Student: What does the starting design look like, and how does it sit on its target?

The target is an Acetobacter protein containing a lysozyme inhibitor LprI N-terminal domain: MSAILEDRPASFPGLATSHNHPAAISSRIGLLRAQNEILLQHAEALERYREACAASENPEGASAWHRLANLARNEAHWFSFRADVLEDSAKHILEPKKCA

The binder is an antibody Fv, numbered sequentially along each chain: VH: EVQLVQSGAEVKKPGASVKVSCKASGYTSTGSSMHWVRQAPGQGLEWMGRITLNNGNTNYAQKFQGRVTMTRDTSISTAYMELSRLRSDDTAVYYCARGSLIYWGQGTLVTVSS VL: QSVLTQPPSVSEAPRQRVTISCSGSSSNIGDNPVHWYQQLPGKAPKLLIYYNDKRRAGVSDRFSGSKSGTSASLAISGLQSEDEADYYCAAYDYILNEDVFGGGTKLTVL

Backbone model:
Amino acid sequence: MSAILEDRPASFPGLATSHNHPAAISSRIGLLRAQNEILLQHAEALERYREACAASENPEGASAWHRLANLARNEAHWFSFRADVLEDSAKHILEPKKCA
Amino acid sequence: EVQLVQSGAEVKKPGASVKVSCKASGYTSTGSSMHWVRQAPGQGLEWMGRITLNNGNTNYAQKFQGRVTMTRDTSISTAYMELSRLRSDDTAVYYCARGSLIYWGQGTLVTVSS
Amino acid sequence: QSVLTQPPSVSEAPRQRVTISCSGSSSNIGDNPVHWYQQLPGKAPKLLIYYNDKRRAGVSDRFSGSKSGTSASLAISGLQSEDEADYYCAAYDYILNEDVFGGGTKLTVL
């Protein structure tokens, strides 16, 4: 899936302006971070299968699980980065101004 | 405005440990990570690791595995990096950075000399 | 040694254009966005360009970034003396599971 991501979207979500409600932006950030956590847990599970294949002297199987773990980590990093950039671009909306 | 303020400079002897703190202020979600990056005098930037602030999960660069410990205390918005068994080539400025290396602290000079 | 390769230094005359290259591999620049940092002497690094070609707010449009294959480039046009700094490229490497930096490029404006 992610190995063909040369055509990943050029724009980051959350650069929209007047139509973004703070609660909606916060929910989008939360979903991106949840996706990151799920993918990292998945990568850890895939590494355990890789280790099992290596222990049973199955190098082809070990290599296959390693590639899948790498893809999962790459996707996890994409979601984390997208969440951080969205948070930075929207910080003025998410952080209430103090009264003068 | 997001600000990261680090603890002050330290001088250590070889074999000691150092713990550098990094306090965040302004809007920052606990779902992002705090990274630690060091820079030896006259050298480039070297990524040491990160800690995910809401759950404490860590990822250390292989070079520092076994010597570095990253922690956080969310109640005071502070992250910590501890480097043990110091040697003279650990002399560097240590930076904290948050949000995929978007916001940077001012740096903390750690000098290791006998 | 840095994982990403940058020239140690570049120089050019005022008002001219300079490019700084960054060479990596398929596990970092090939599949992941590249970011560029400026570090003035004695200061912390400052993010200039993120996600290959996007300028952070407040960064002059004289700075631009691009990526092709496993290489990236930072271009600075209209060079000014205040552009003298060290410049670093960075990317995530999914095999190492680490953020990696270039060795840095010192820009001198002659």
């Amino acid at each position: 899936m992610s190995a063909i991501l040369e055509d990943r979207p050029a724009s980051f979500p959350g650069l929209a302006t007047s139509h973004n409600h703070p609660a909606a932006i916060s929910s989008r950030i939360g979903l991106l971070r949840a996706q990151n956590e799920i993918l990292l847990q998945h990568a850890e599970a895939l590494e355990r299968y890789r280790e099992a294949c290596a222990a049973s002297e199955n190098p082809e199987g070990a290599s296959a699980w390693h590639r899948l773990a790498n893809l999962a980590r790459n996707e996890a990093h994409w979601f984390s980065f997208r969440a951080d950039v969205l948070e930075d671009s929207a910080k003025h909306i998410l952080e209430p101004k103090k009264c003068a | 405005e997001v600000q990261l303020v680090q603890s002050g400079a330290e001088v250590k002897k070889p074999g000691a440990s150092v713990k550098v703190s990094c306090k965040a202020s302004g809007y920052t979600s606990t779902g992002s990570s705090m990274h630690w990056v060091r820079q030896a005098p006259g050298q480039g930037l070297e990524w040491m690791g990160r800690i995910t602030l809401n759950n404490g999960n860590t990822n250390y660069a292989q070079k520092f595995q076994g010597r570095v410990t990253m922690t956080r205390d969310t109640s005071i918005s502070t992250a910590y990096m501890e480097l043990s068994r110091l040697r003279s080539d650990d002399t560097a400025v240590y930076y904290c950075a948050r949000g995929s290396l978007i916001y940077w602290g001012q740096g903390t000079l750690v000098t290791v000399s006998s | 040694q840095s994982v990403l390769t940058q020239p140690p230094s570049v120089s050019e005359a005022p008002r001219q254009r300079v490019t700084i290259s960054c060479s990596g591999s398929s596990s970092n620049i090939g599949d992941n966005p590249v970011h560029w940092y400026q570090q003035l002497p004695g200061k912390a690094p400052k993010l200039l360009i993120y996600y290959n070609d996007k300028r952070r707010a407040g960064v002059s449009d004289r700075f631009s970034g691009s990526k092709s294959g496993t290489s990236a480039s930072l271009a600075i046009s209209g060079l000014q003396s205040e552009d003298e700094a060290d410049y670093y490229c960075a990317a995530y490497d999914y095999i190492l599971n680490e953020d990696v930096f270039g060795g840095g490029t010192k820009l001198t404006v002659l």

Tutor: Every structure and binding effect we discuss is a computational prediction, with no measurement behind it. The Fv lies along a target helix. Toward its acidic end, heavy-chain Ser100 in CDR-H3 hydrogen-bonds to target Asp84, while heavy-chain Tyr103 and light-chain Arg56 engage target Asp88. In the middle, light-chain Tyr50 and Tyr51 cover target Phe81 and Phe12, from a nearby loop. Farther along, light-chain Asn32 hydrogen-bonds to target Asn74.

Student: What happens with heavy-chain p.Gly26Ser and light-chain p.Asp31Ser?

Tutor: The predicted effect is neutral, so the start remains the working design. Both positions, in CDR-H1 and CDR-L1, only graze the target before and after. Heavy-chain Tyr27 loses its contact with target Glu87 at no evident cost.

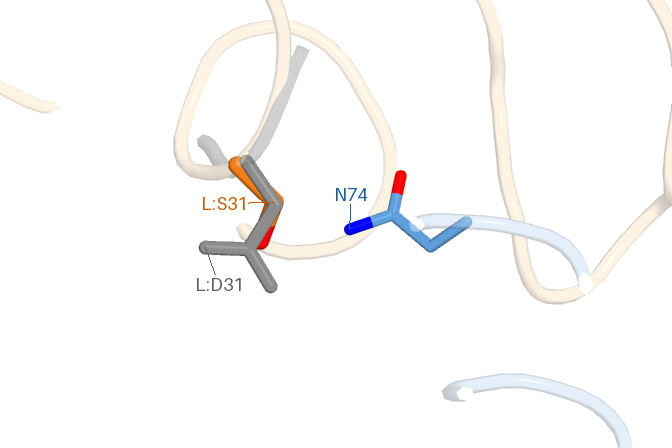
Light-chain p.Asp31Ser beside target Asn74, with the old side chain gray, the new one orange and target residues blue. Dashes in these pictures mark polar contacts in a single prediction; the text goes by what most predictions agree on, which may be fewer bonds.

Student: And heavy-chain p.Ser100Lys?

Tutor: It comes out behind in the prediction. Serine rests against target Phe81 and bonds to target Asp84 through both side chain and backbone. Lysine might seem a natural partner for aspartate, but it makes no stable contact, and the Fv shifts. The site probably needs a short hydrogen-bonding group more than a positive charge.

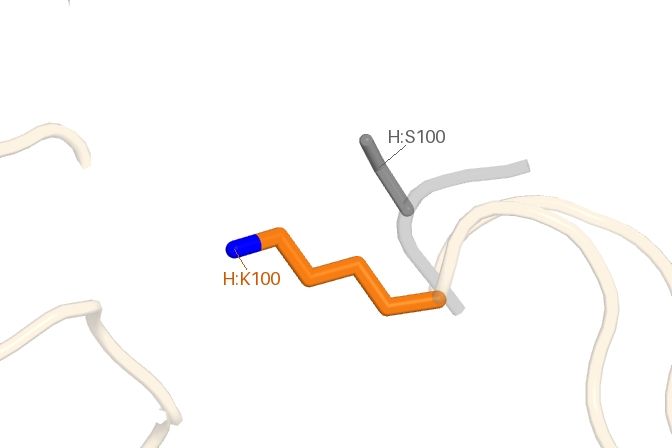
Heavy-chain p.Ser100Lys, with the old binder laid onto the new pose and no target residue near enough to draw.

Student: What about heavy-chain p.Tyr27Leu with light-chain p.Asp31Gln?

Tutor: The predicted effect is positive, and this becomes the working design. The leucine gives up tyrosine's contacts with target Glu87 and Glu95, while the glutamine reaches target Leu5, which the shorter aspartate does not. That added reach may help, but the mutations arrive together, so neither can take the credit.

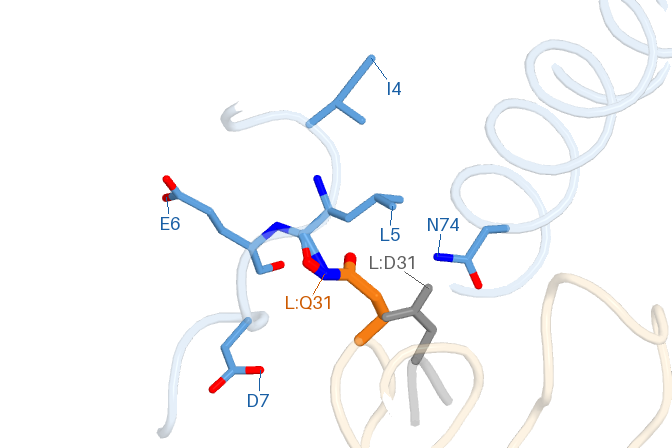
Light-chain p.Asp31Gln with target Ile4, Leu5, Glu6, Asp7 and Asn74.

Student: How does heavy-chain p.Ser32Trp fare?

Tutor: It falls far behind in the prediction. This CDR-H1 serine just brushes target Arg33 and Asp84, whereas tryptophan lies against target Glu87. The new contact doesn't explain the loss, though so large a ring may be hard to accommodate here.

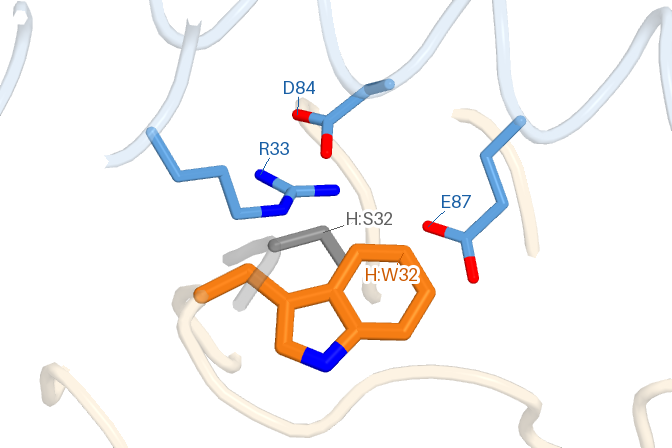
Heavy-chain p.Ser32Trp with target Arg33, Asp84 and Glu87.

Student: Suppose we combine heavy-chain p.Gly31Pro and light-chain p.Tyr94Asp?

Tutor: The predicted effect is strongly negative, and the Fv has no reliable placement. In the working design, the glycine sits near target Arg33, and the CDR-L3 tyrosine covers target Asn70, Leu71 and Asn74. Proline restricts the backbone, and aspartate replaces a broad ring with a small charge. Either could be responsible.

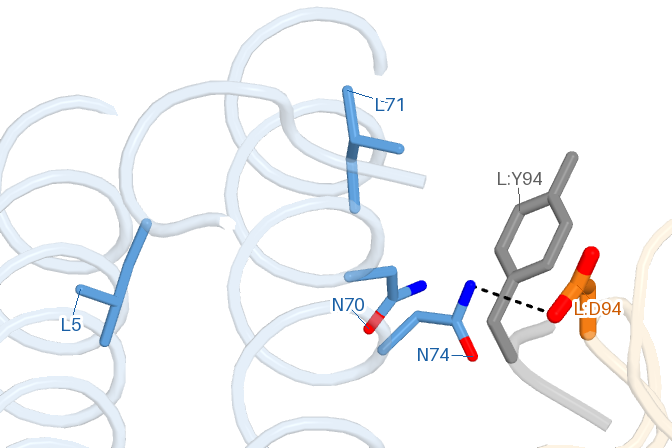
Light-chain p.Tyr94Asp with target Leu5, Asn70, Leu71 and Asn74.

Student: Where do heavy-chain p.Gly99His and light-chain p.Tyr92His lead?

Tutor: This mutant comes out ahead in the prediction and is carried forward. The CDR-H3 glycine hardly reaches target Asp84, but histidine lies against Asp84 and Glu87 and hydrogen-bonds to the latter. A polar ring plausibly suits that acidic patch. The light-chain histidine keeps tyrosine's contact with target His77 and loses the one with Asn74. The new bond is an appealing explanation, although the pair doesn't isolate it.

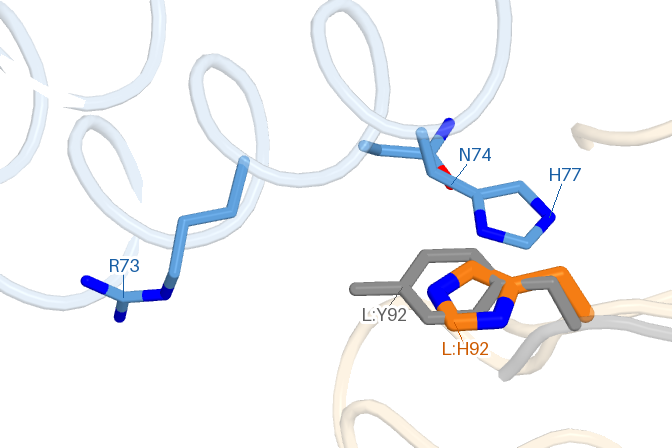
Light-chain p.Tyr92His with target Arg73, Asn74 and His77.

Student: What do light-chain p.Asn32Tyr and p.Tyr51Ile do?

Tutor: Their predicted effect is large and negative. The new tyrosine still bonds to target Asn74 and adds contact with His77. The isoleucine in CDR-L2 keeps target Phe81 but loses Trp78 and Arg82. The Fv also moves, and light-chain Tyr94 leaves target Asn70 and Leu71, so keeping the hydrogen bond does not preserve the surrounding fit.

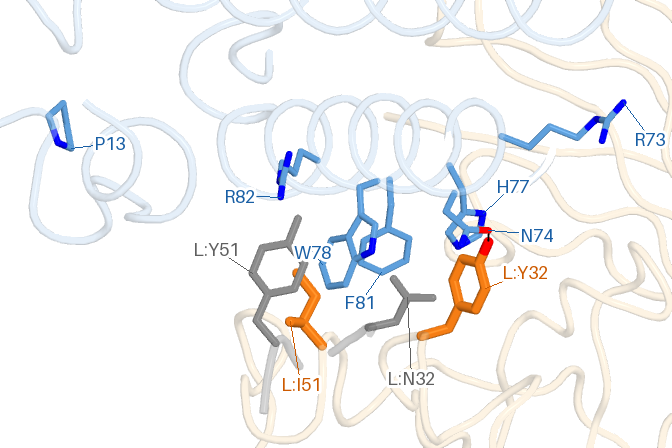
Light-chain p.Tyr51Ile and p.Asn32Tyr with target Asn74, His77, Trp78, Phe81 and Arg82.

Student: And light-chain p.Pro33Gly?

Tutor: The prediction puts it ahead, making it the working design. The CDR-L1 proline only skims target Trp78, and glycine has no lasting contact. The gains are nearby: light-chain Tyr50 and Tyr51 settle against target Phe12, and Tyr51 trades target Phe81 and Arg82 for a hydrogen bond to the Arg8 backbone. Removing the rigid proline may let these neighbours fit better.

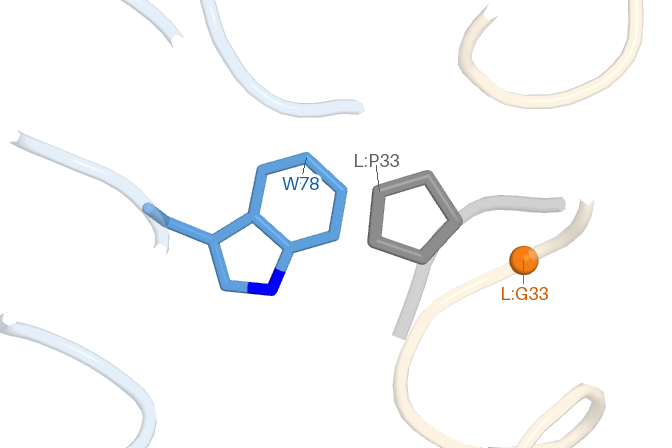
Light-chain p.Pro33Gly beside target Trp78.

Student: What about light-chain p.Asn32Leu alone?

Tutor: Its predicted effect is negative. Asparagine now hydrogen-bonds to both target Asn74 and Trp78. Leucine is similar in size but has no polar group, and merely touches Asn74. Light-chain Tyr51 also loses its bond to target Arg8. This suggests that the amide matters as well as the space it fills.

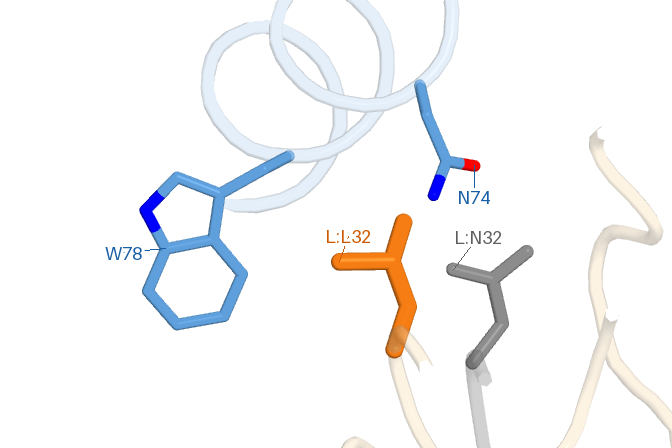
Light-chain p.Asn32Leu with target Asn74 and Trp78.

Student: How about heavy-chain p.Ser32Asn?

Tutor: It comes out level in the prediction and is not adopted. Where serine lightly touches target Arg33 and Asp84, asparagine forms a hydrogen bond to target Ser80. Such a bond can replace one to water, which may be why it adds little.

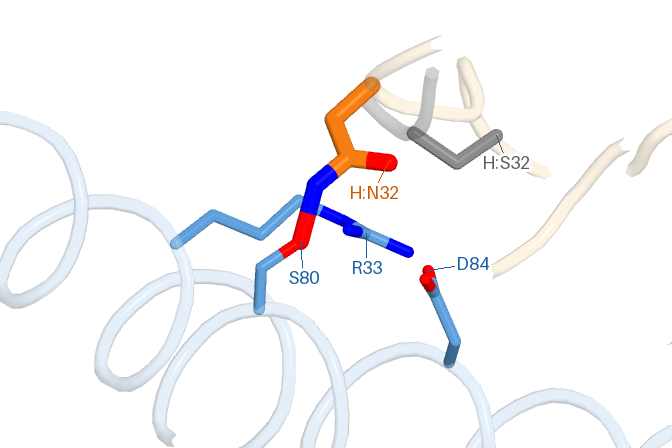
Heavy-chain p.Ser32Asn with target Arg33, Ser80 and Asp84.

Student: And heavy-chain p.Ser32Leu with light-chain p.Gln31Thr?

Tutor: The prediction is essentially unchanged, as is the working design. Leucine makes firmer contact with target Arg33 than serine does, and threonine, like the glutamine by this stage, only grazes the target. Heavy-chain position 32 seems to accept medium side chains, polar or not, which points to bulk as tryptophan's problem.

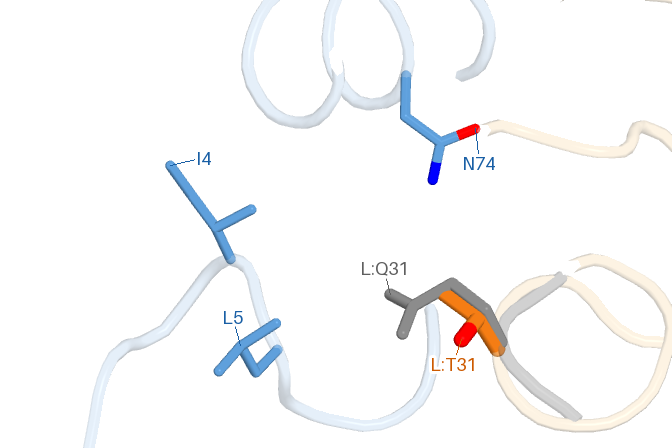
Light-chain p.Gln31Thr with target Ile4, Leu5 and Asn74.

Student: What does heavy-chain p.Thr28His do?

Tutor: Its predicted effect is negligible, and threonine stays. Neither side chain at this CDR-H1 position holds a contact with the target, so the interface has little to gain or lose.

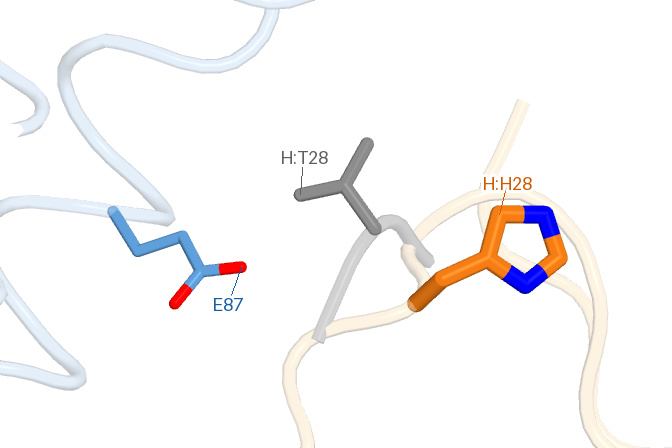
Heavy-chain p.Thr28His near target Glu87.

Student: What if heavy-chain p.Ser100Arg accompanies light-chain p.Asn97Glu?

Tutor: The pair lands far behind in the prediction. In CDR-L3, glutamate turns a faint contact with target Arg73 into a salt bridge. Arginine stays against target Phe81 and Asp84 and bonds to His77, but loses serine's hydrogen bonds to Asp84. Given the lysine result, I suspect the arginine, though the glutamate could contribute.

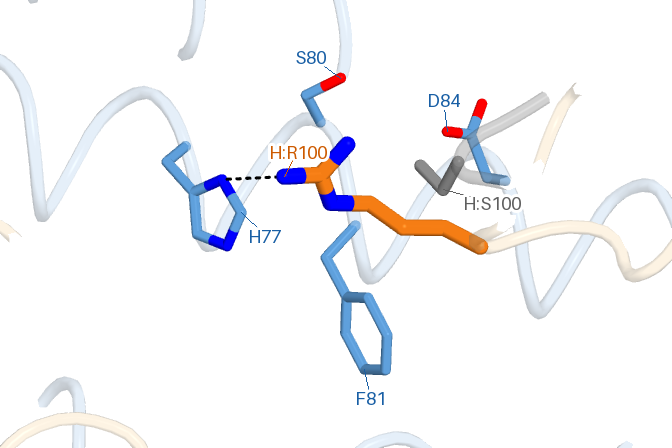
Heavy-chain p.Ser100Arg with target His77, Ser80, Phe81 and Asp84.

Student: How do heavy-chain p.Ser100Asn and light-chain p.His92Gln compare with the working design?

Tutor: The predicted effect is negative. Asparagine keeps the bonds to target Asp84 and adds one to Ser80, while glutamine touches target His77 as histidine does. Light-chain Tyr94 loses target Asn70, but the contacts give no clear explanation. Serine's small size may matter, or the ring at light-chain position 92 may.

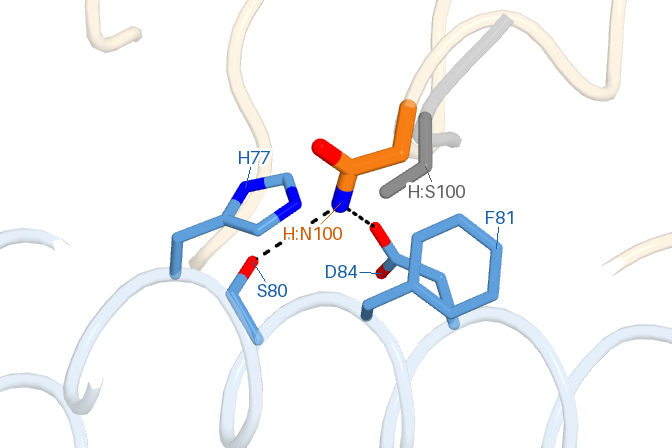
Heavy-chain p.Ser100Asn with target His77, Ser80, Phe81 and Asp84.

Student: What about light-chain p.Tyr50Trp and p.Tyr51Val?

Tutor: They come out about even in the prediction, so both tyrosines stay. At framework position 50, tryptophan retains target Phe81 and Val85 but loses Phe12. Valine gives up the target loop, including the Arg8 bond, and lies against Trp78 and Phe81. Covering the helix's hydrophobic face may be enough. This also cautions against blaming the earlier isoleucine alone.

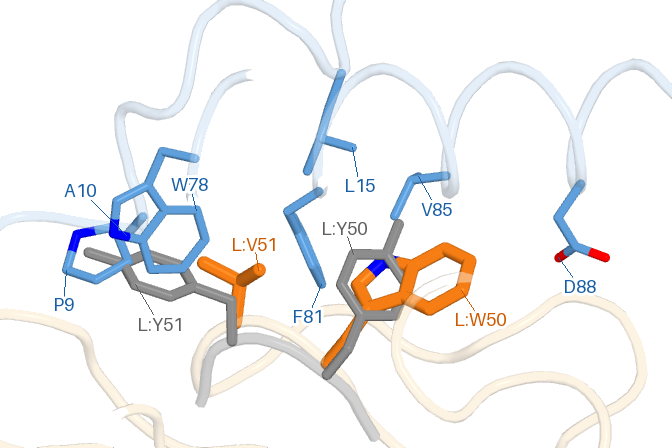
Light-chain p.Tyr51Val and p.Tyr50Trp with target Pro9, Trp78, Phe81 and Val85.

Student: And light-chain p.Asn32Ser with p.Tyr94Phe?

Tutor: The prediction places this mutant behind. Serine keeps the bond to target Asn74 but loses Trp78. Phenylalanine still covers target Leu71 and Asn74, adding contact with Arg67 and a backbone bond to Asn70 as the Fv shifts. The causes can't be separated, but the result fits a preference for asparagine at light-chain position 32.

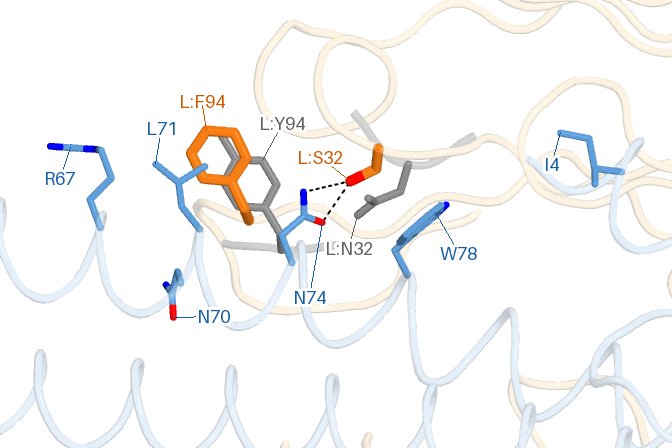
Light-chain p.Tyr94Phe and p.Asn32Ser with target Arg67, Asn70, Leu71, Asn74 and Trp78.

Student: What happens with light-chain p.Gly30Ala and p.His92Tyr?

Tutor: The predicted effect is neutral, and neither is kept. Position 30 stays clear of the target, and either ring at 92 rests on target His77. Restoring tyrosine costs little, hinting that heavy-chain His99 drives the earlier gain. Light-chain Asn32 loses target Trp78 and Tyr51 loses its bond to target Arg8, so neither contact appears essential alone.

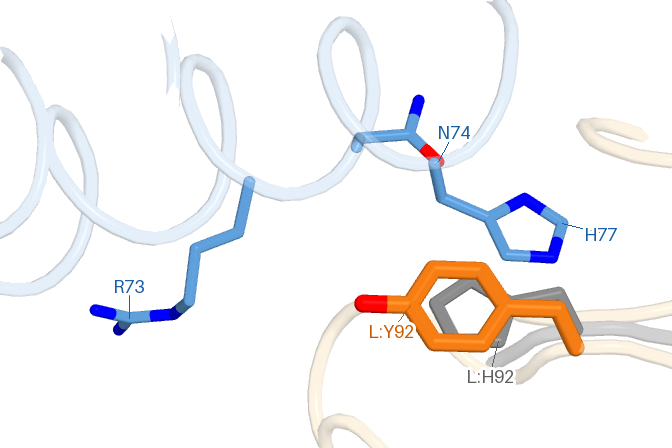
Light-chain p.His92Tyr with target Arg73, Asn74 and His77.

Student: Which design is best overall?

Tutor: The one with heavy-chain p.Tyr27Leu and p.Gly99His and light-chain p.Asp31Gln, p.Pro33Gly and p.Tyr92His. It comes out far ahead of the start in the prediction, with a confidently modelled interface.

Its sequence is: VH: EVQLVQSGAEVKKPGASVKVSCKASGLTSTGSSMHWVRQAPGQGLEWMGRITLNNGNTNYAQKFQGRVTMTRDTSISTAYMELSRLRSDDTAVYYCARHSLIYWGQGTLVTVSS VL: QSVLTQPPSVSEAPRQRVTISCSGSSSNIGQNGVHWYQQLPGKAPKLLIYYNDKRRAGVSDRFSGSKSGTSASLAISGLQSEDEADYYCAAHDYILNEDVFGGGTKLTVL

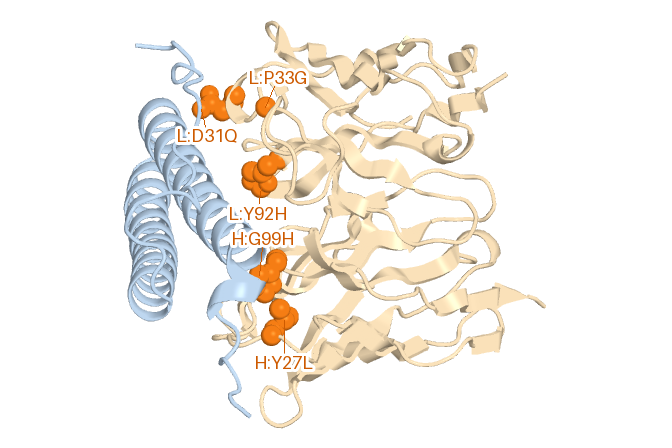
The whole final complex, with the target pale blue, the binder pale orange and side chains that differ from the start as orange spheres.

Student: So what does this target want from a binder?

Tutor: The predictions favor polar partners for its acidic patch: small Ser100 on the heavy chain for target Asp84, and probably heavy-chain His99 for Glu87. Heavy-chain Tyr103 and light-chain Arg56 hold target Asp88, though neither is varied here.

They also favor hydrophobic cover over target Trp78, Phe81 and Val85 from light-chain positions 50 and 51, with some freedom in shape. Light-chain Asn32 supplies a compact amide for target Asn74, and glycine beside it does better than proline. Rings at light-chain positions 92 and 94 cover target His77 and the stretch around Leu71.

They disfavor long, positive side chains at heavy-chain position 100, tryptophan at heavy-chain position 32, and replacing light-chain Asn32. Heavy-chain Pro31 with light-chain Asp94 is also a pairing to avoid. An extra hydrogen bond or salt bridge is no assurance of better predicted binding, especially when it displaces these central contacts.